Mutations in an antibody Fv designed against a CarD-like protein

The site on this CarD-like/TRCF domain-containing protein from Lachnospiraceae mixes exposed nonpolar side chains with acidic and amide groups. A binder has to cover the former while replacing the hydrogen bonds that the latter make with water. All structures and outcomes here are computed, and none has been confirmed by experiment.

Target: MFQKKQYIYSETQGVCRVDNIVTLKTKKRAPVQYYVLQSVFEPQQVSYIPVSGHKVELRELFSTEEAKRLDKSELAKKDYKIQDAVDFVLNREKGKDGTSN

Starting Fv: VH: EVQLLESGGGLVQPGGSLRLSCAASGFEVELSTISWVRQAPGKGLEWVSSILGLFGTTYYADSVKGRFTISRDNSKNTLYLQMNSLRAEDTAVYYCARYRNPDLDEYSNMIVWGQGTTVTVSS VL: QAVLTQPASLSASPGASASLTCTLRSGISIGGVFTYWYQQKPGSPPQYLLRYRGGLVKQQGSGVPSRFSGSKDASANAGILLISGLQSEDEADYYCMIMQEYSLVFGGGTKLTVL

In silico complex, binder last:
């Protein structure tokens, strides 16, 4: 189970932050726990994903060693989410003033 | 099937008020980011306002801040746009649009638009 | 503060290709954002076509033909919508959009005529 404020990797969104874990209950259903995920690269994209039974694979963010191996790889060239995660883990800013390189 | 249906448009005088509705089906408005986007006659698309997710944080274009209020009623699965102090430049077709969260749906319906409702501000 | 600029019109022959540009101004790199594309026919709402950021990841709308594709021109700081094998039904207005923080920014639109 991921923790609040943890950065993780979503197979559909790439790098996300777990902003919160909330429990939602409707009148007719048992309470369901949700991750509240915010996309790092598109902050307007906030997702509510069940903690269990989610259809989309969520995983821990790449280690520094894994990021170094993936950097500029053929896989990262084919999938922007992978290179984004590499750049994030290796602390490559899109510029000090928020611009991309 | 995901659908959005706008209503509440009409003819109104400058300075008047109007409330638009956006009825949603096939998804929960409480768990979505939904926007109002308008299009003046013969012109392009212009963002008006958005309401985000469970906490319902709202954002507005500068041109409508202080005059327009976006809200929703989760029990009716309906989004609203309260438009006050209307001006001639607010004349447009108003659309609601939902930006799909790819983590909640197996189908690739990224963005869904409603059919639009027409607002005319004229003397 | 971002501004997206599209040419007002473009003409191309049936069967040819059209390259619709969406130039981003005001200090933001096109490489750092998704470029969203919409098609709008007269009297109808816009319809989502696709979005593009990089690589080969497909993010087409449901039912959008594979002859529609996205790319970018980093030197011009522009997103590109490529339509190959043009058909008469492709005649429409095309809008690009980006998300800037919590705002949506639309281009002015391009009217594509298929002659």
């Amino acid at each position: 189970m991921f923790q609040k404020k943890q950065y993780i990797y979503s197979e559909t969104q790439g790098v996300c932050r777990v902003d919160n874990i909330v429990t939602l209950k409707t009148k007719k259903r048992a309470p369901v726990q949700y991750y509240v995920l915010q996309s790092v690269f598109e902050p307007q994209q906030v997702s509510y994903i069940p903690v269990s039974g989610h259809k989309v694979e969520l995983r821990e963010l790449f280690s520094t060693e894994e990021a170094k191996r993936l950097d500029k790889s053929e896989l990262a060239k084919k999938d922007y989410k992978i290179q984004d995660a590499v750049d994030f883990v290796l602390n490559r800013e899109k510029g000090k003033d928020g611009t991309s390189n | 099937e995901v659908q959005l249906l706008e209503s509440g448009g009409g003819l109104v005088q400058p300075g008047g008020s109007l409330r638009l509705s956006c009825a949603a089906s096939g998804f929960e408005v409480e768990l979505s980011t939904i926007s109002w986007v308008r299009q003046a006659p013969g012109k392009g698309l212009e963002w008006v306002s958005s309401i985000l997710g469970l906490f319902g944080t709202t954002y507005y274009a500068d041109s409508v801040k202080g005059r327009f209020t976006i809200s929703r009623d989760n029990s009716k699965n309906t989004l609203y746009l309260q438009m006050n102090s209307l001006r001639a430049e607010d004349t447009a077709v108003y659309y609601c649009a939902r930006y799909r969260n790819p983590d909640l749906d197996e189908y690739s319906n990224m963005i869904v638009w409603g059919q639009g409702t027409t607002v005319t501000v004229s003397s | 503060q971002a501004v997206l600029t599209q040419p007002a019109s473009l003409s191309a022959s049936p069967g040819a290709s059209a390259s619709l540009t969406c130039t981003l101004r005001s200090g933001i790199s096109i490489g750092g954002v998704f470029t969203y594309w919409y098609q709008q026919k007269p009297g109808s709402p816009p319809q989502y076509l696709l979005r593009y950021r990089g690589g080969l990841v497909k993010q087409q709308g449901s039912g959008v033909p594979s002859r529609f594709s996205g790319s970018k021109d980093a030197s011009a700081n522009a997103g590109i919508l490529l339509i190959s094998g043009l058909q008469s039904e492709d005649e429409a207005d095309y809008y690009c959009m980006i998300m800037q923080e919590y705002s949506l920014v639309f281009g002015g639109g391009t009217k594509l005529t298929v002659l």

Numbering is sequential along each chain, and binder residues are marked VH or VL. At the start, VH L31 and VH L54 lie against target Y48. VL Y36 and VL R51 bond to target E42, VL R53 pairs with target D84, and the CDR-L3 backbone holds target Q44. Each variant is made from and compared with the parent, the best design so far.

The predicted affinity conferred by VH L31E with VL V57T falls far below that of the parent. The original leucine contacts target Y48, and the valine, in CDR-L2, contacts target D79 and Y80. Both mutations add polarity at packed positions, a plausible cost, but the variant has no reliable modelled placement and neither can be singled out.

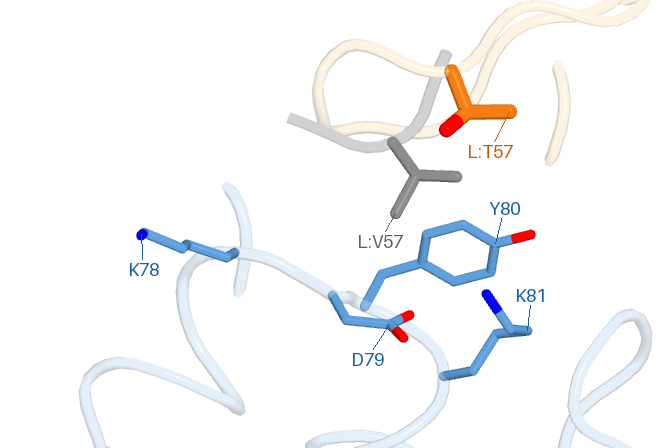
VL V57T is shown near target K78, D79, Y80 and K81, with the old side chain gray, the new one orange and target residues blue. Throughout, dashed lines are the polar contacts of just the one model drawn; the description keeps to bonds found in a majority of the models.

If VH F55L and VL M99Q are made, the Fv is predicted to bind better. In CDR-H2, VH F55 only grazes target N20, whereas leucine rests against target D19, Q38 and V46. In CDR-L3, glutamine preserves methionine's packing on target E42 and Q44 and adds a hydrogen bond to the latter's backbone. The Fv shifts, bringing VH T33 and VH S50 to target Q44 and drawing CDR-L2 away from target K78 and D79. Either mutation may be responsible, and both are carried forward.

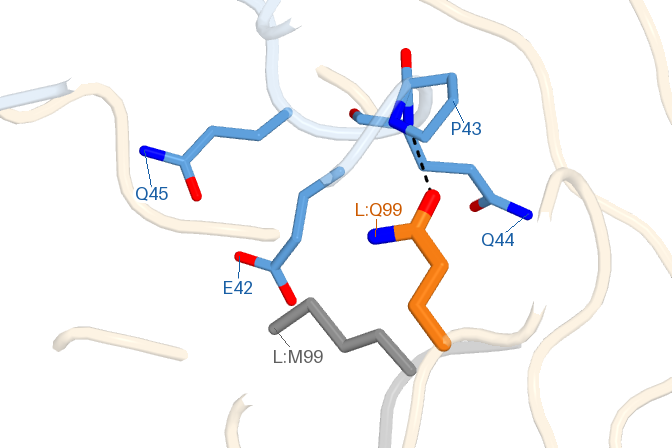
VL M99Q is shown with target E42, P43, Q44 and Q45.

With VL L104E, binding is expected to be far poorer. This CDR-L3 leucine lies against target Q44, and the glutamate variant cannot be placed with confidence. The cost of partly burying a charge is a possible cause.

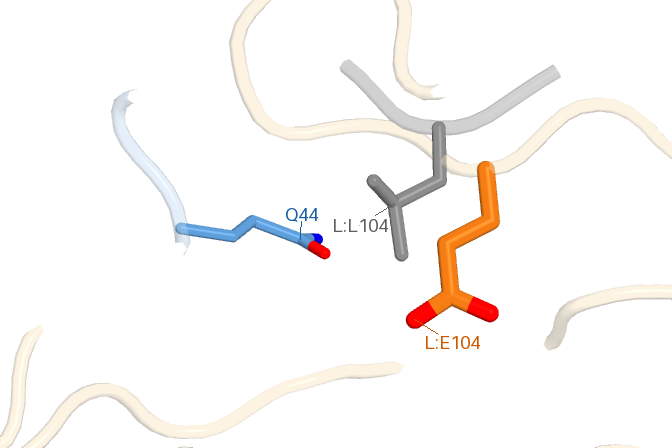
VL L104E is shown beside target Q44.

The computed affinity conferred by VH L31H trails that of the parent. The CDR-H1 leucine spans target L24 and Y48 and makes a backbone hydrogen bond to the tyrosine. Histidine retains only target L24, and VH L55 loses target V46. A flat, polar ring seems to fit this nonpolar patch less well.

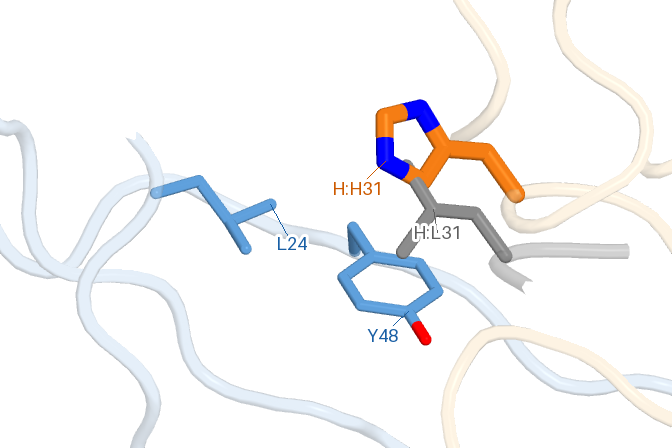
VH L31H is shown with target L24 and Y48.

If VH T33L and VL F34N are made, the Fv is predicted to bind worse. In CDR-H1, leucine still touches target Q44 but lacks threonine's hydroxyl and loses the hydrogen bond to that residue's backbone. In CDR-L1, asparagine gains hydrogen bonds to target E42 and Y80 but gives up phenylalanine's packing against the tyrosine. The Fv also shifts, and either loss could outweigh the new bonds.

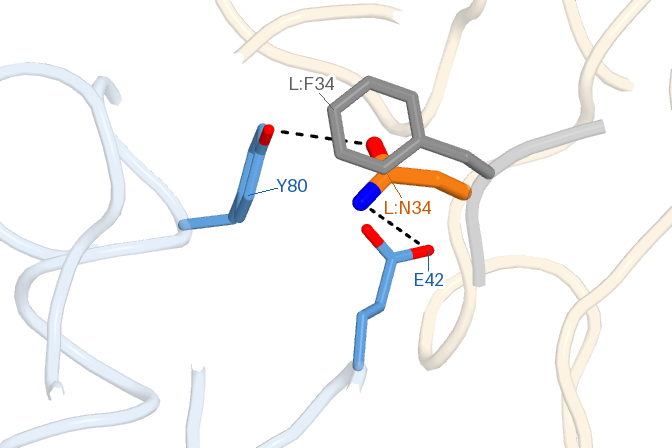
VL F34N is shown with target E42 and Y80.

With VH L31M, modelled binding is comparable, and the parent stays. Methionine reaches both target L24 and Y48, as leucine does. The backbone hydrogen bond to the tyrosine and the contact of VH L55 with target V46 disappear at little cost, suggesting that nonpolar packing across this patch matters more.

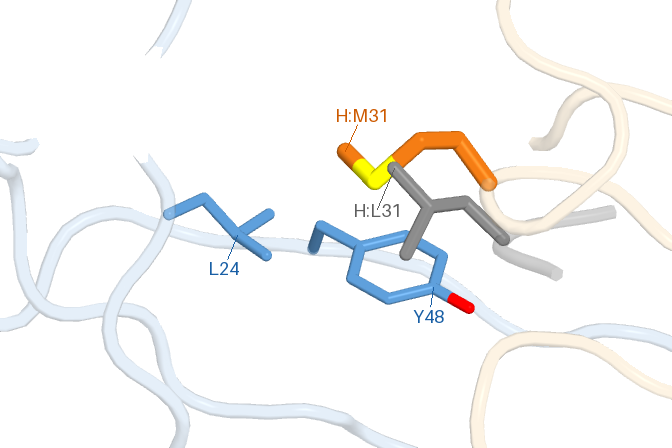
VH L31M is shown with target L24 and Y48.

The predicted affinity conferred by VL F34H exceeds that of the parent. Histidine keeps phenylalanine's packing against target E42 and Y80 and adds hydrogen bonds to both, while VH D103 gains contact with target Q13. A ring bearing polar nitrogens appears to suit a carboxylate next to a phenol, combining the bonds seen with asparagine and the shape of phenylalanine. This variant becomes the parent.

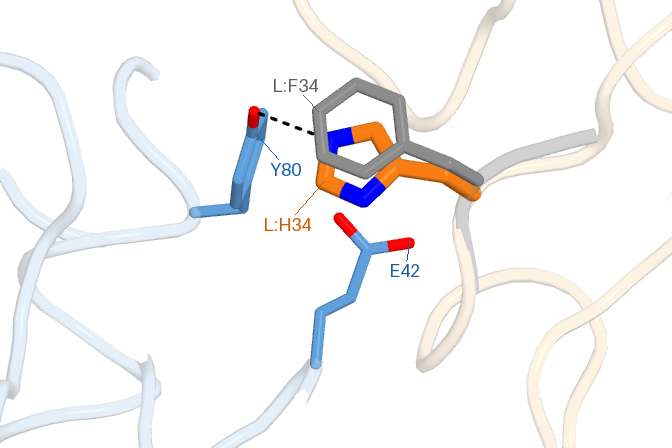
VL F34H is shown with target E42 and Y80.

If VH L31V is made, the Fv is expected to bind far worse. Valine scarcely reaches target L24 and Y48, and the backbone hydrogen bond is gone. The Fv moves, separating VH T33 from target Q44 and VH L55 from target Q38, although other contacts form. Nonpolar character is apparently insufficient here without the reach of leucine or methionine.

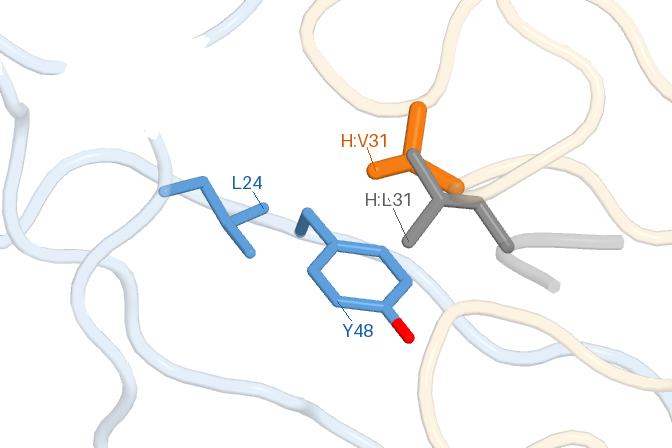
VH L31V is shown with target L24 and Y48.

If VH L55A and VL E101R are made, binding is predicted to be comparable, and neither is kept. Alanine gives up leucine's contacts with target D19, Q38 and V46, while the CDR-L3 residue only brushes target P43 with either charge. The leucine's packing may be worth little, unless the arginine offsets its loss.

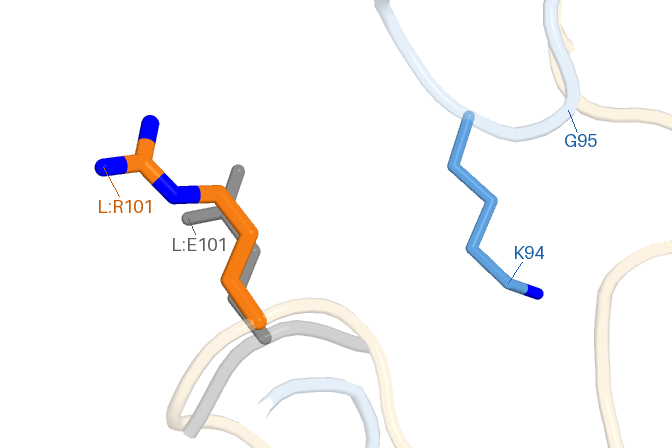
VL E101R is shown with target K94 and G95.

The modelled affinity conferred by VH L52G with VH Y99R lags far behind that of the parent. Glycine removes the CDR-H2 side chain that covers target Q44 and V46. In CDR-H3, arginine keeps tyrosine's hydrogen bond to target Q45 but not its packing. VH T33 also loses its packing on target Q44. Reduced surface contact and a more flexible loop could explain the decline, but the two effects are not separated.

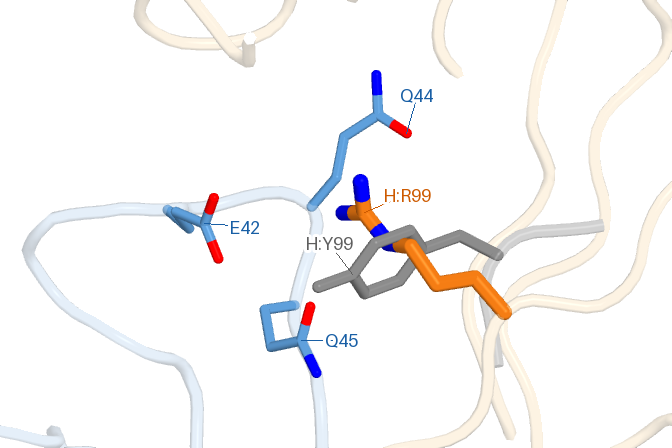
VH Y99R is shown with target E42, Q44 and Q45.

With VL Y102T, the Fv is predicted to bind better, and the mutation is carried forward. Threonine gives up tyrosine's contact with target P43 but preserves the CDR-L3 backbone hydrogen bond to target Q44. VH Y59 now meets target Q44 too, while VH D103 leaves target I49. A smaller side chain may let the Fv settle around this target loop, though the contacts do not clearly account for the gain.

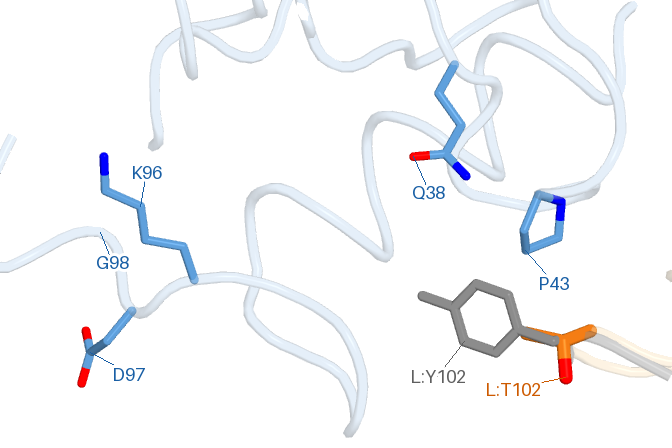
VL Y102T is shown with target Q38, P43, K96, D97 and G98.

If VH T57K and VH N101T are made, binding is expected to be comparable, so the parent stands. Neither original residue holds a stable contact, nor does the new CDR-H3 threonine. The CDR-H2 lysine forms a hydrogen bond to target Q38 but approaches the positive charge of target R17, and VH L54 loses target V22. These effects may cancel.

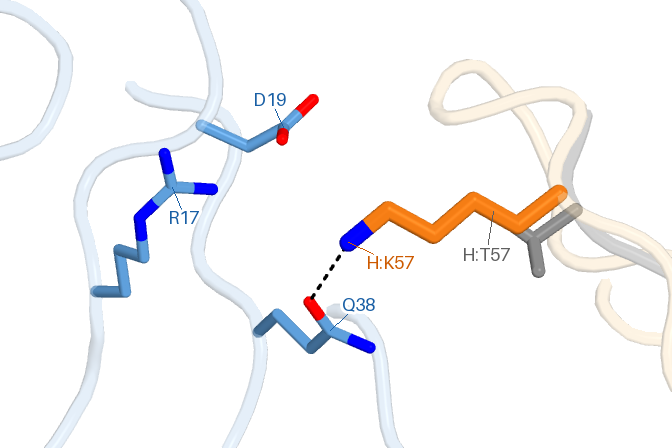
VH T57K is shown with target R17, D19 and Q38.

The computed affinity conferred by VH P102E roughly equals that of the parent. Neither proline nor glutamate engages the target consistently from this CDR-H3 position, which probably explains the tolerance. The mutation is not kept.

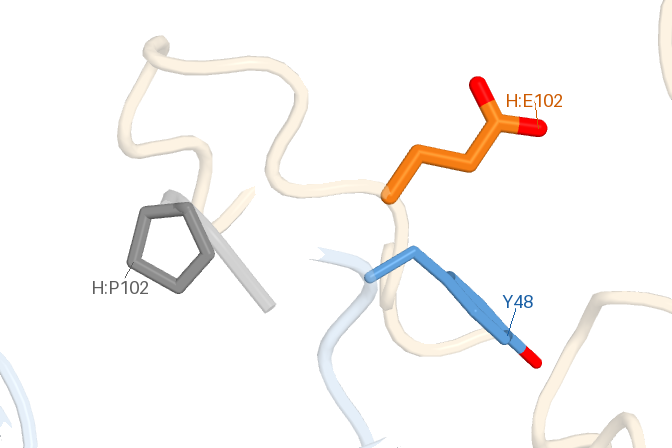
VH P102E is shown near target Y48, with the parent superimposed on the new pose.

If VH S50Q and VL Y36D are made, the Fv is predicted to bind far worse. In the parent, the CDR-H2 serine forms a hydrogen bond to target Q44, and the CDR-L1 tyrosine both bonds to and lies against target E42. Glutamine could crowd the first site, and aspartate could repel the glutamate at the second. No dependable model of the complex emerges to distinguish these possibilities.

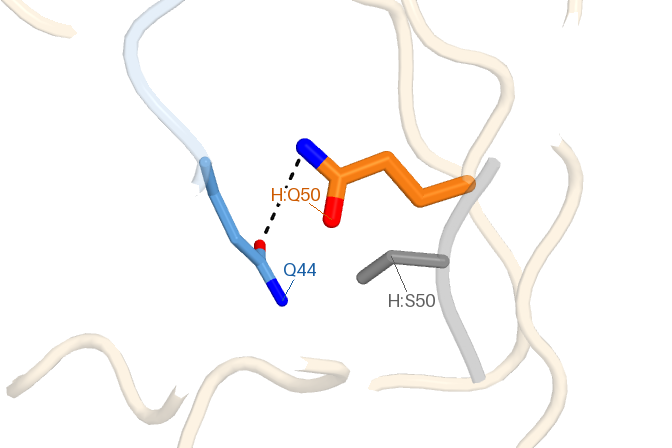
VH S50Q is shown beside target Q44.

With VH T57K alone, predicted binding is comparable, and the parent is retained. Where threonine has no lasting contact, lysine makes a salt bridge with target D19 and a hydrogen bond to target Q38. It again sits near target R17, and VH L54 again loses target V22, so repulsion and lost packing may consume the benefit.

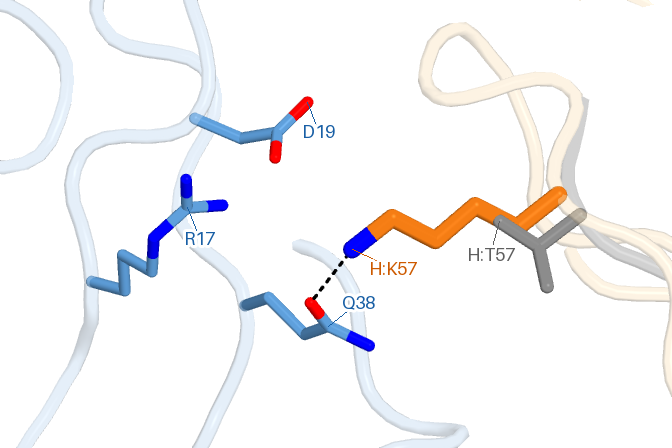
VH T57K is shown with target R17, D19 and Q38.

The modelled affinity conferred by VH L104P is about level with that of the parent, which stays. The CDR-H3 leucine touches target Y48, whereas proline touches target I49. The VL G32 backbone gains a hydrogen bond to target K94, and VH L54 loses target V22. The exchange appears roughly even.

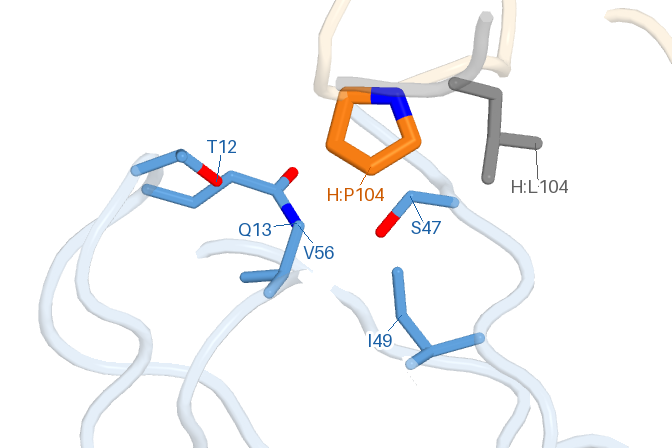
VH L104P is shown with target T12, Q13, S47, I49 and V56, with the parent superimposed on the new pose.

If VL Y36R and VL R53F are made, the Fv is expected to bind far worse. The new arginine replaces tyrosine's hydrogen bond and packing at target E42 with a salt bridge. In CDR-L2, phenylalanine retains contact with target Y80 but forfeits the salt bridge to target D84. Packing is also lost between VH L31 and target Y48, VH T33 and target Q44, and VL H34 and target Y80. The new ion pair apparently cannot repay these losses, which either mutation might cause.

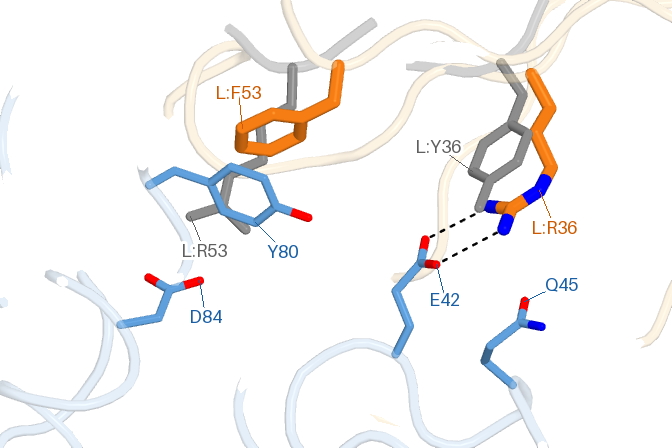
VL R53F and VL Y36R are shown with target E42, Q45, Y80 and D84.

The best design overall carries VH F55L, VL F34H, VL M99Q and VL Y102T. It is predicted to bind far better than the starting Fv, and its interface is modelled with confidence.

Final Fv: VH: EVQLLESGGGLVQPGGSLRLSCAASGFEVELSTISWVRQAPGKGLEWVSSILGLLGTTYYADSVKGRFTISRDNSKNTLYLQMNSLRAEDTAVYYCARYRNPDLDEYSNMIVWGQGTTVTVSS VL: QAVLTQPASLSASPGASASLTCTLRSGISIGGVHTYWYQQKPGSPPQYLLRYRGGLVKQQGSGVPSRFSGSKDASANAGILLISGLQSEDEADYYCMIQQETSLVFGGGTKLTVL

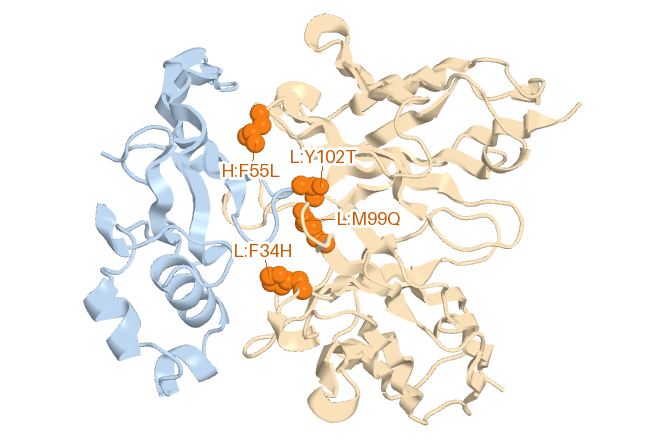
The whole final complex is shown with the target pale blue, the binder pale orange and the side chains that differ from the start as orange spheres.

The predictions favor nonpolar side chains over the target's strands and closely fitted polar groups around its loop. Target L24 and Y48 are best served by leucine or methionine at VH 31, with VH L52 and VH L54 covering neighbouring surface. Around target E42, Y80 and D84, the favored set is a hydrogen-bonding ring at VL H34, together with VL Y36 and the salt bridges of VL R51 and VL R53. Target Q44 receives hydrogen bonds from VH T33, VH S50, VL Q99 and the backbone of VL 102, where threonine is preferred to tyrosine, and packing from VL L104.

The predictions disfavor short or polar residues at VH 31 and a negative charge at VL 104. Replacing VH T33, VH S50, VH L52, VH Y99, VL Y36 or VL R53 also looks risky, although that evidence comes only from paired mutations. The substitutions tried at VH 57, 101, 102 and 104 are tolerated but bring no predicted gain, even when they add a salt bridge.